# Designing a minibinder against a YfiR/HmsC family protein

Our target is a YfiR/HmsC family protein from Psychrosphaera: MISYISPFNFSTLFKRLSLISLGFSLFTLPTLSNAANANTETQLTGVLIHKIATYLNWNKKSNKELTYCFVGNNSHTVGDFLTSQKNIGRLPYHITLRNFTNLVDSNNAICDLLYVDKSTNWDRQVFNQLAKSTFTITNDKELLAEGFVVSIELDQNKPQLTLSKSNLQKTNIVIDARFLSVVNVVE

Our starting binder is: SDEDEDEDDDAGGFSRAEVRRIIRRLRRSTDPEAQALLAWIENNGTYRSVPRLGRLFLDDEDFDEDD

Predicted starting complex, target first:
Amino acid sequence: MISYISPFNFSTLFKRLSLISLGFSLFTLPTLSNAANANTETQLTGVLIHKIATYLNWNKKSNKELTYCFVGNNSHTVGDFLTSQKNIGRLPYHITLRNFTNLVDSNNAICDLLYVDKSTNWDRQVFNQLAKSTFTITNDKELLAEGFVVSIELDQNKPQLTLSKSNLQKTNIVIDARFLSVVNVVE
Amino acid sequence: SDEDEDEDDDAGGFSRAEVRRIIRRLRRSTDPEAQALLAWIENNGTYRSVPRLGRLFLDDEDFDEDD
Repeated sequence: MISYISPFNFSTLFKRLSLISLGFSLFTLPTLSNAANANTETQLTGVLIHKIATYLNWNKKSNKELTYCFVGNNSHTVGDFLTSQKNIGRLPYHITLRNFTNLVDSNNAICDLLYVDKSTNWDRQVFNQLAKSTFTITNDKELLAEGFVVSIELDQNKPQLTLSKSNLQKTNIVIDARFLSVVNVVE
Repeated sequence: SDEDEDEDDDAGGFSRAEVRRIIRRLRRSTDPEAQALLAWIENNGTYRSVPRLGRLFLDDEDFDEDD
């Protein structure tokens, strides 16, 4: 009879206050103390996407709104995780999260930040247009050669953030120097 | 030259004491994002790259002002 129920791991983070909002189900049975690697990687990817966004200068957004776009089925798991987080770091902006099956569907949304995972097929011409005004993130550093600005690689026990300086410069987006100190900068 | 493992270049700039300090601060942080990083580290057993990523989470959060 053992592992009846997963223990609760997020006590410090829980703040109890934010988590009590809904059902007080905390008392019933918290989730397992260890998530599988895939689950933890998805969660950290989403957290990193938003953390990166907090280091970007969005001053040109006159309407105080930001849209994060997630393209492809594996990107949707990251976007769904972020949507489930009620208090993901603070920006002085209203943040909308949108999921799309393919890049062409995201054209009508004004994406400020775009995440496309490496398993997604995407139209290069559509991407090249979006990349002129969109901060683009992927999870494969080889895709920086295709025009992505940042890659987040969490596999192989060597987490690495890589930033293309030339691709960043094409966007006119300004990034805080503290973020540059934690990434591998390539041309 | 024979054992130089490039995996160490990120942690190669950090002392063991600095790594321990960053891990301790992550454990004390109330930020959900810092806890997600810590959970990933513990699940993968890799803390040589933690100091770089940890700085993203600790510079924005609580313990910088106390320590």

The target's site combines greasy helical residues (L44, V47, L48, F179, V182) with K51, Y55, a strand carrying L161, and a loop running from L154 to P159. The binder approaches mainly with its third and fourth helices. The structures here are computed, so take every effect on binding as a prediction.

Each variant is made from, and compared with, the parent sequence: our best design so far.

## 1. S49A

The S49A variant is predicted to bind about as well as the parent sequence. In this binder loop, alanine rests against target P159 just as serine does, suggesting that the hydroxyl adds little. We keep serine.

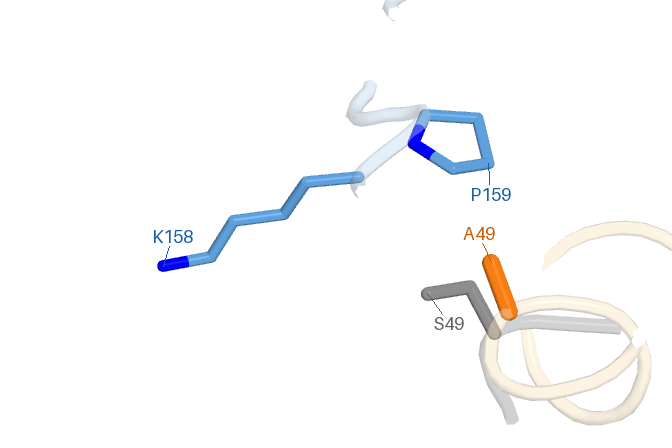
S49A near target K158 and P159, with the old side chain gray, the new one orange and target residues blue. These views use one predicted model apiece and draw its polar contacts as dashes; the discussion ignores those that don't recur across predictions.

## 2. P32V, A36D, D60N

Modelled with the target, this variant is seemingly a weaker binder, and its placement is uncertain. Binder P32 and D60 have no steady contacts in the parent, while A36 grazes target L44 and V47. A charge beside those greasy residues may be costly, but we cannot separate the edits.

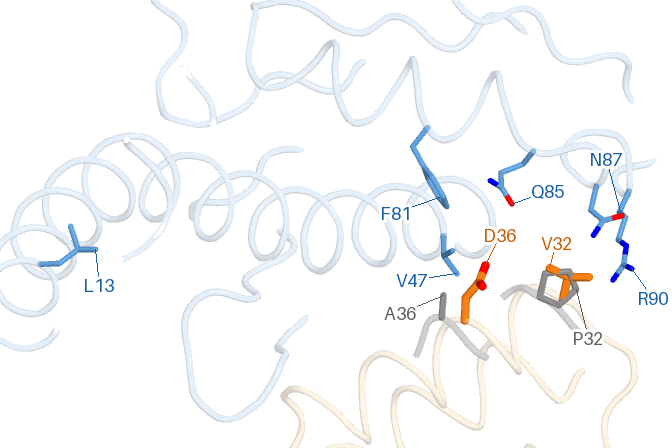
A36D and P32V, with target V47, F81, N87 and R90.

## 3. R55P

Carrying R55P, the computed complex appears less stable, with no reliable arrangement. Binder R55 only brushes target Y55 and V182, but it sits in helix 4. Proline lacks the backbone hydrogen a helix needs, so it probably distorts this contact-bearing segment.

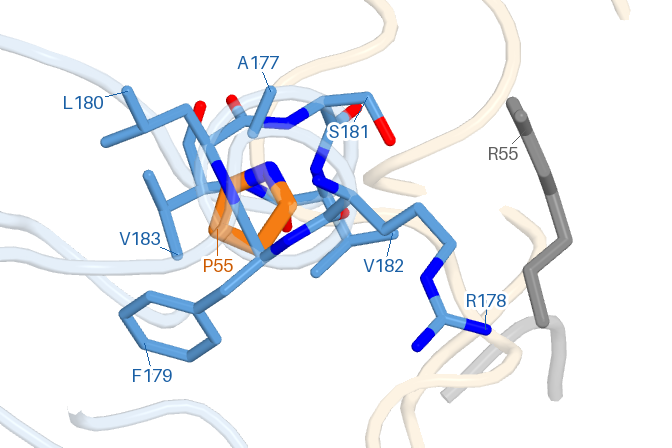
R55P laid onto the parent's pose, near target F179 and V182.

## 4. D9A, L56Q

This variant is expected to bind less strongly, and finds no convincing position. Binder D9 has no lasting contact, whereas L56, in helix 4, lies against target K51, Y55 and V182. Polar glutamine in that largely nonpolar spot is the likelier culprit.

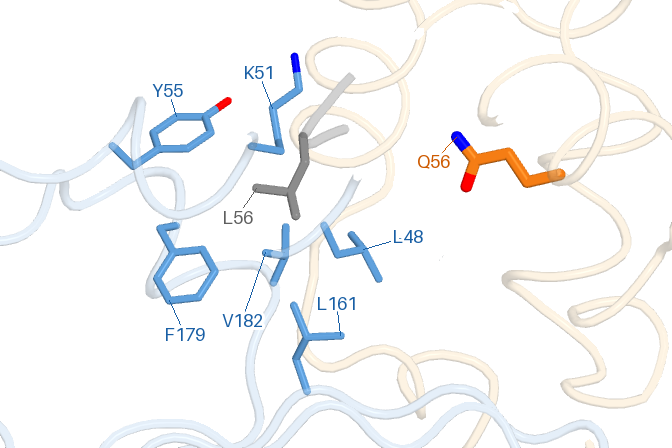
L56Q overlaid on the parent's pose, among target K51, Y55 and V182.

## 5. E33K, L53V

This variant's predicted grip is looser, its docking unresolved. In the parent, binder E33 touches target V47 and forms a salt bridge with K51; lysine could repel that partner. Valine also shortens binder L53, which reaches target P159 and L161. Either edit could matter.

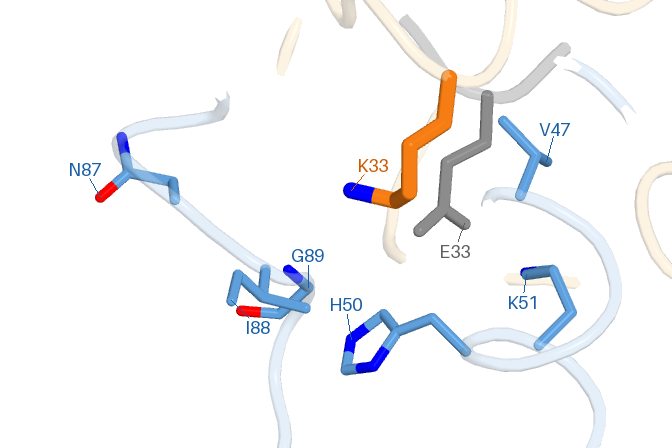
E33K, with target V47, H50 and K51.

## 6. N43L

The N43L variant is predicted to bind worse, with no dependable pose. Binder N43, in helix 3, hydrogen-bonds to target N37. Leucine's side chain cannot, so this position seems to prefer a polar group.

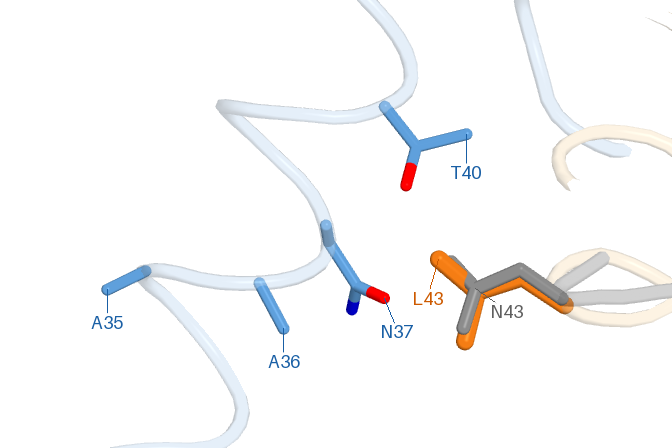
N43L beside target N37 and T40.

## 7. E33K, L56F

In the model, this variant looks like a weaker binder, of uncertain placement. Binder position 33 again brings a positive charge toward target K51. That alone might explain the result, so we cannot judge phenylalanine in leucine's place against target Y55 and V182.

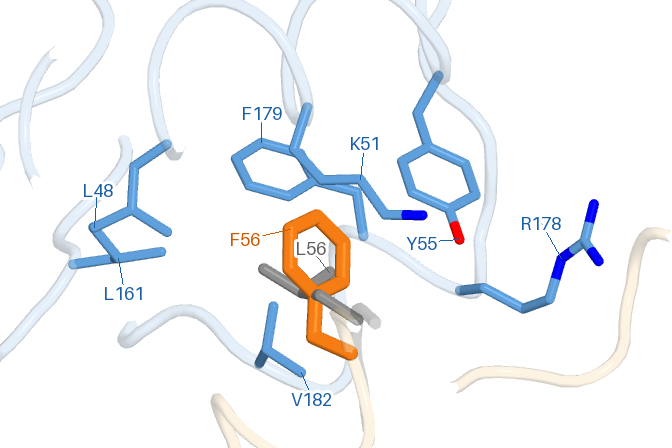
L56F among target K51, Y55, F179 and V182.

## 8. D6N, F57D, D60E

With these edits, the modelled complex appears less stable and is poorly defined. Binder F57 covers target V47, L48 and K51, while D6 and D60 make no steady contact. Trading that ring for a small, charged side chain is the most plausible cause.

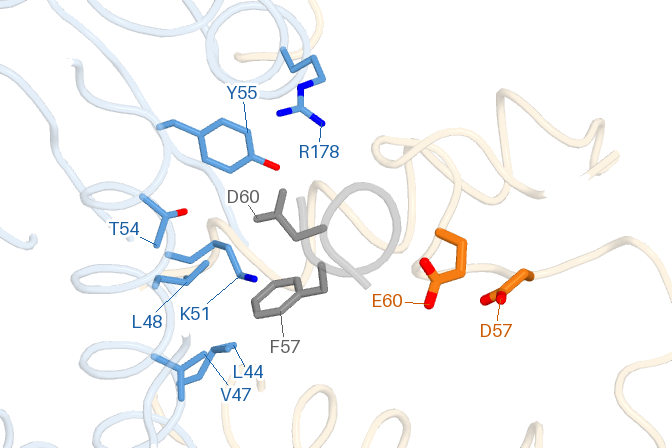
F57D and D60E superimposed on the parent's pose, near target V47, L48 and K51.

## 9. L56A

The prediction is that L56A binds less strongly, with no trustworthy pose. Here binder position 56 changes alone. Alanine suits helices but has little reach, so we infer that bulk against target K51, Y55 and V182 matters.

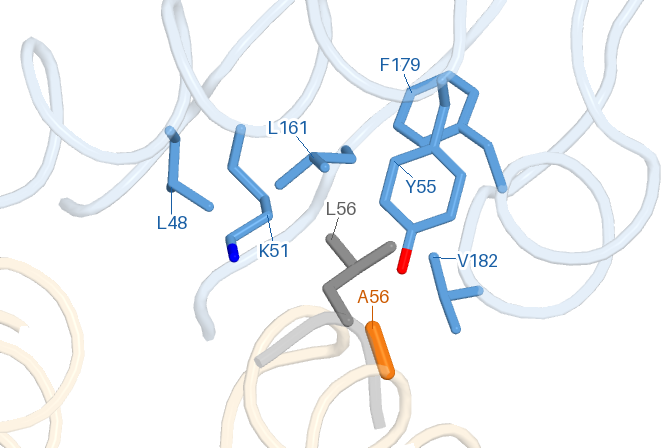
L56A laid onto the parent's pose, facing target K51, Y55 and V182.

## 10. D9T, N43G, L56R

The computed grip is looser, and the binder's position unclear. Binder D9 has no steady contact to lose. Glycine removes the side chain that bonds to target N37 and may loosen helix 3, while arginine brings positive charge near target K51. Both could contribute.

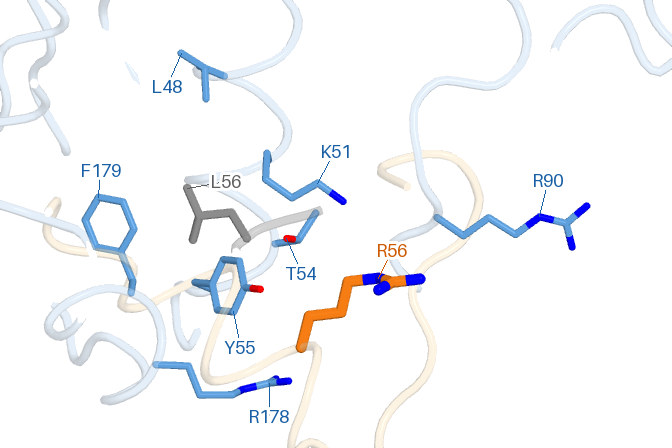
L56R overlaid on the parent's pose, near target K51, Y55 and F179.

## 11. W40Y, R52H

This variant is predicted to bind better. At binder position 40, tyrosine keeps tryptophan's contacts with target T40, L44, L154 and P159, adds E41, and hydrogen-bonds to the L154 backbone. Binder H52 only skims target P159 and V182, where arginine pressed on V182; binder R55 now leans there.

The smaller ring may fit better, though neither edit is isolated. Both enter the parent sequence.

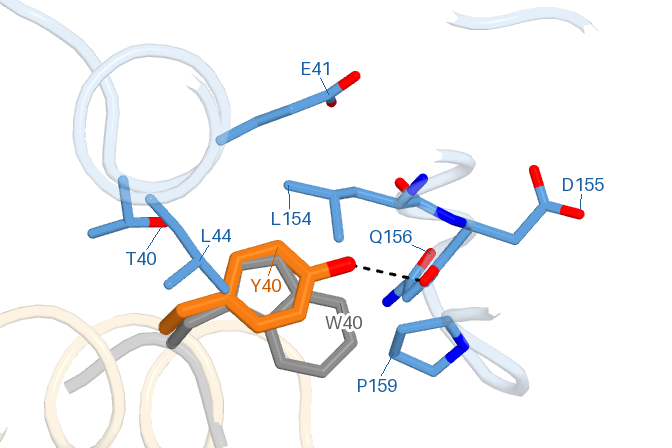
W40Y among target T40, E41, L44, L154 and P159.

## 12. E33D, L37F

As modelled, this variant is probably a weaker binder. Binder D33 still touches target V47 but loses the K51 salt bridge, and F37 meets target L44 as leucine does. Binder P32 gains contact with target N87, while binder Y40 loses target E41. The larger ring may shift helix 3, but the cause is uncertain. We keep the parent.

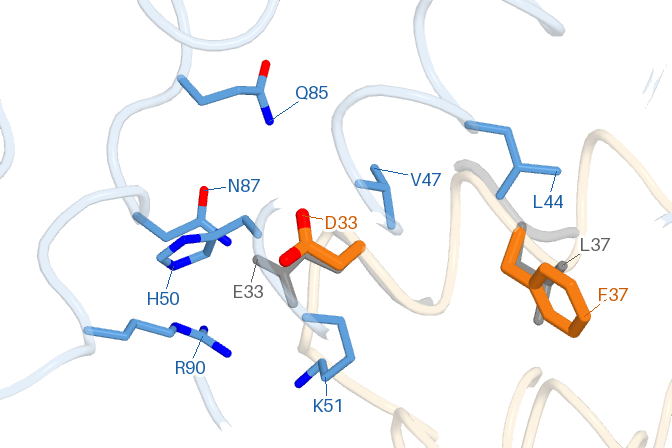
E33D and L37F, with target L44, V47, K51 and N87.

## 13. L56W

Carrying L56W, the computed complex appears more stable. Tryptophan retains the parent leucine's contacts with target K51, Y55, F179 and V182, extends to L48 and L161, and hydrogen-bonds to Y55. Binder D60 also bonds to target Y55, although binder R55 leaves V182.

The broad indole seems to fill space that leucine leaves open, while offering a hydrogen-bond donor. We carry W56 forward.

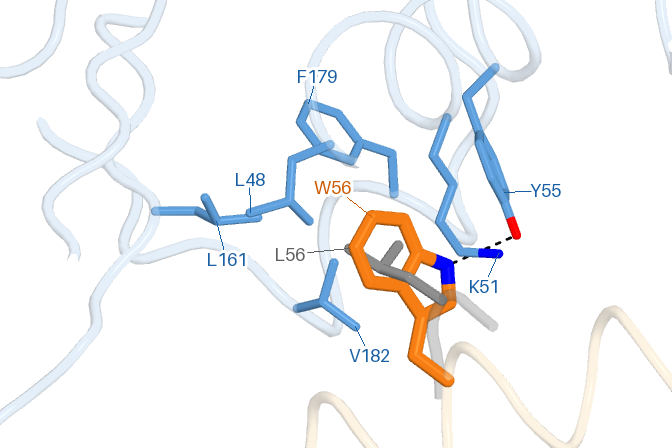
L56W among target L48, K51, Y55, L161, F179 and V182.

## 14. E3V, S49R

This variant is expected to bind far less strongly, and cannot be placed reliably. Binder E3, in helix 1, has no regular contact, and S49 just grazes target N157 and P159. Arginine's size or charge may not suit that loop, but these slight contacts don't explain so large a drop.

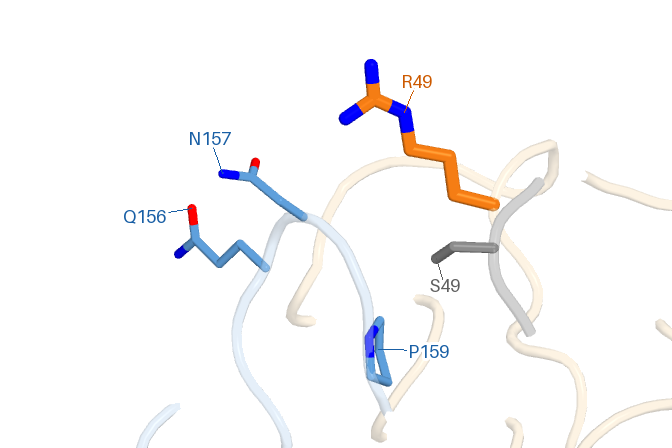
S49R superimposed on the parent's pose, beside target Q156, N157 and P159.

## 15. E33D

The E33D variant's predicted grip is about unchanged. Binder D33 keeps target V47 and trades the K51 salt bridge for a hydrogen bond to target N87. The bridge thus seems replaceable, which casts suspicion on L37F in variant 12, albeit in an earlier parent. Glutamate stays.

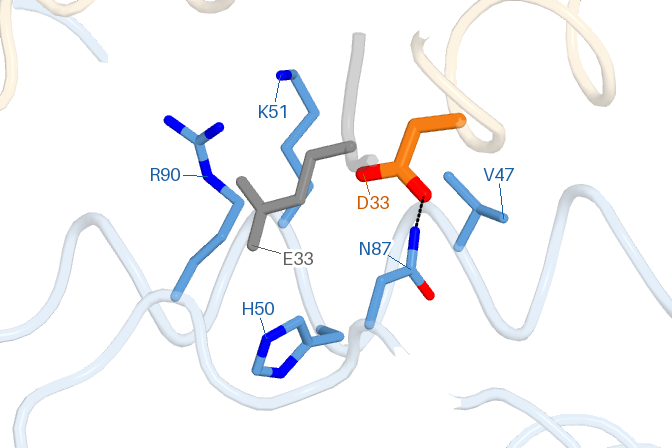
E33D, with target V47, K51 and N87.

## 16. E33D, A39R, L53Y

This variant is predicted to bind far worse, with no credible arrangement. Since E33D alone is neutral, we look to the other edits. Binder A39 lightly touches target T40, and binder L53 now only brushes target L161. Larger side chains may crowd either spot.

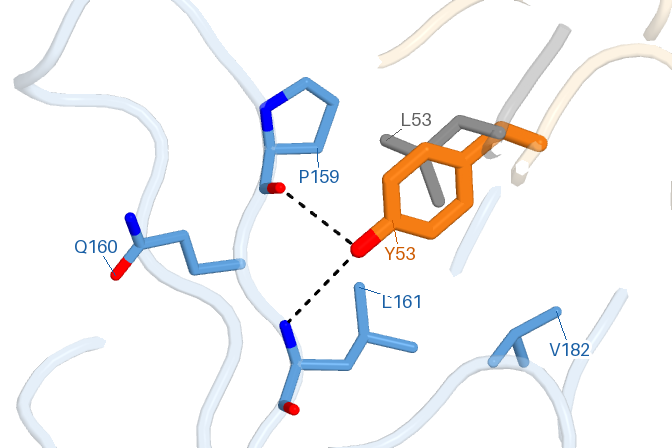
L53Y near target P159, L161 and V182.

## 17. E33Q, Y40F, S49Q

Modelled with the target, this variant is seemingly a stronger binder. Binder Q33 keeps target V47 without the salt bridge. Binder F40 retains tyrosine's packing but drops the bond to the target's L154 backbone, and binder Q49 settles against target P159, which serine merely grazes.

Packing may count for more than those polar links, though no single edit can take the credit. We keep all three.

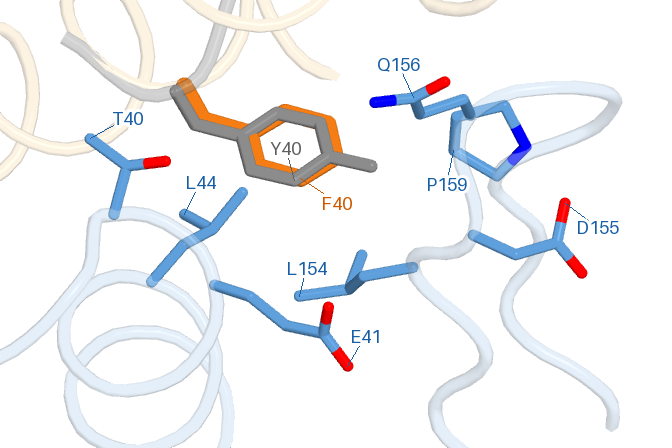
Y40F among target T40, E41, L44, L154 and P159.

## What this target wants

Variant 17 is our best design, predicted to bind far better than the start, with a confidently modelled interface. Relative to the start, it carries E33Q, W40F, S49Q, R52H and L56W.

Its sequence is: SDEDEDEDDDAGGFSRAEVRRIIRRLRRSTDPQAQALLAFIENNGTYRQVPHLGRWFLDDEDFDEDD

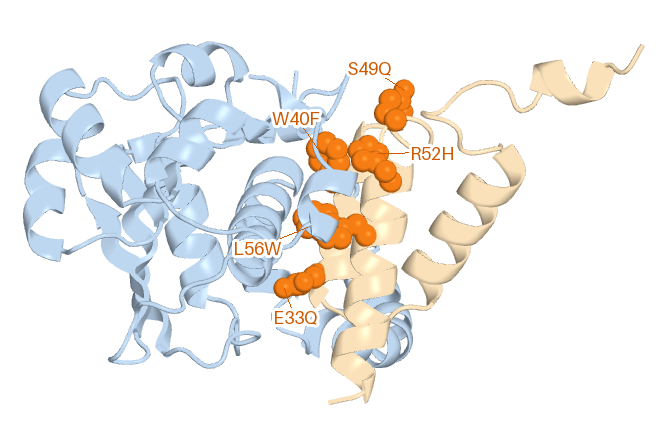
The final complex, with the target pale blue, the binder pale orange and side chains that differ from the start as orange spheres.

The predictions favor an aromatic core on the binder: tryptophan at 56, spanning target L48, Y55, L161, F179 and V182; phenylalanine at 57, over target L44, V47, L48 and K51; and phenylalanine or tyrosine at 40, between target L44 and the L154–P159 loop.

Around it, they favor keeping leucine at binder positions 37 and 53 and asparagine at 43, which now bonds to target T40, with glutamine accepted at 33 and 49. In the final model, binder D60 forms a salt bridge with target K51, and binder D31 and D64 with target R90, although no variant isolates their value.

The clearest things to avoid in the binder are alanine at 56, leucine at 43 and proline within helix 4. More tentatively, since these edits come with others, the predictions disfavor glutamine or arginine at 56, aspartate at 36 or 57, positive charge at 33 or 49, and extra bulk at 37, 39 or 53.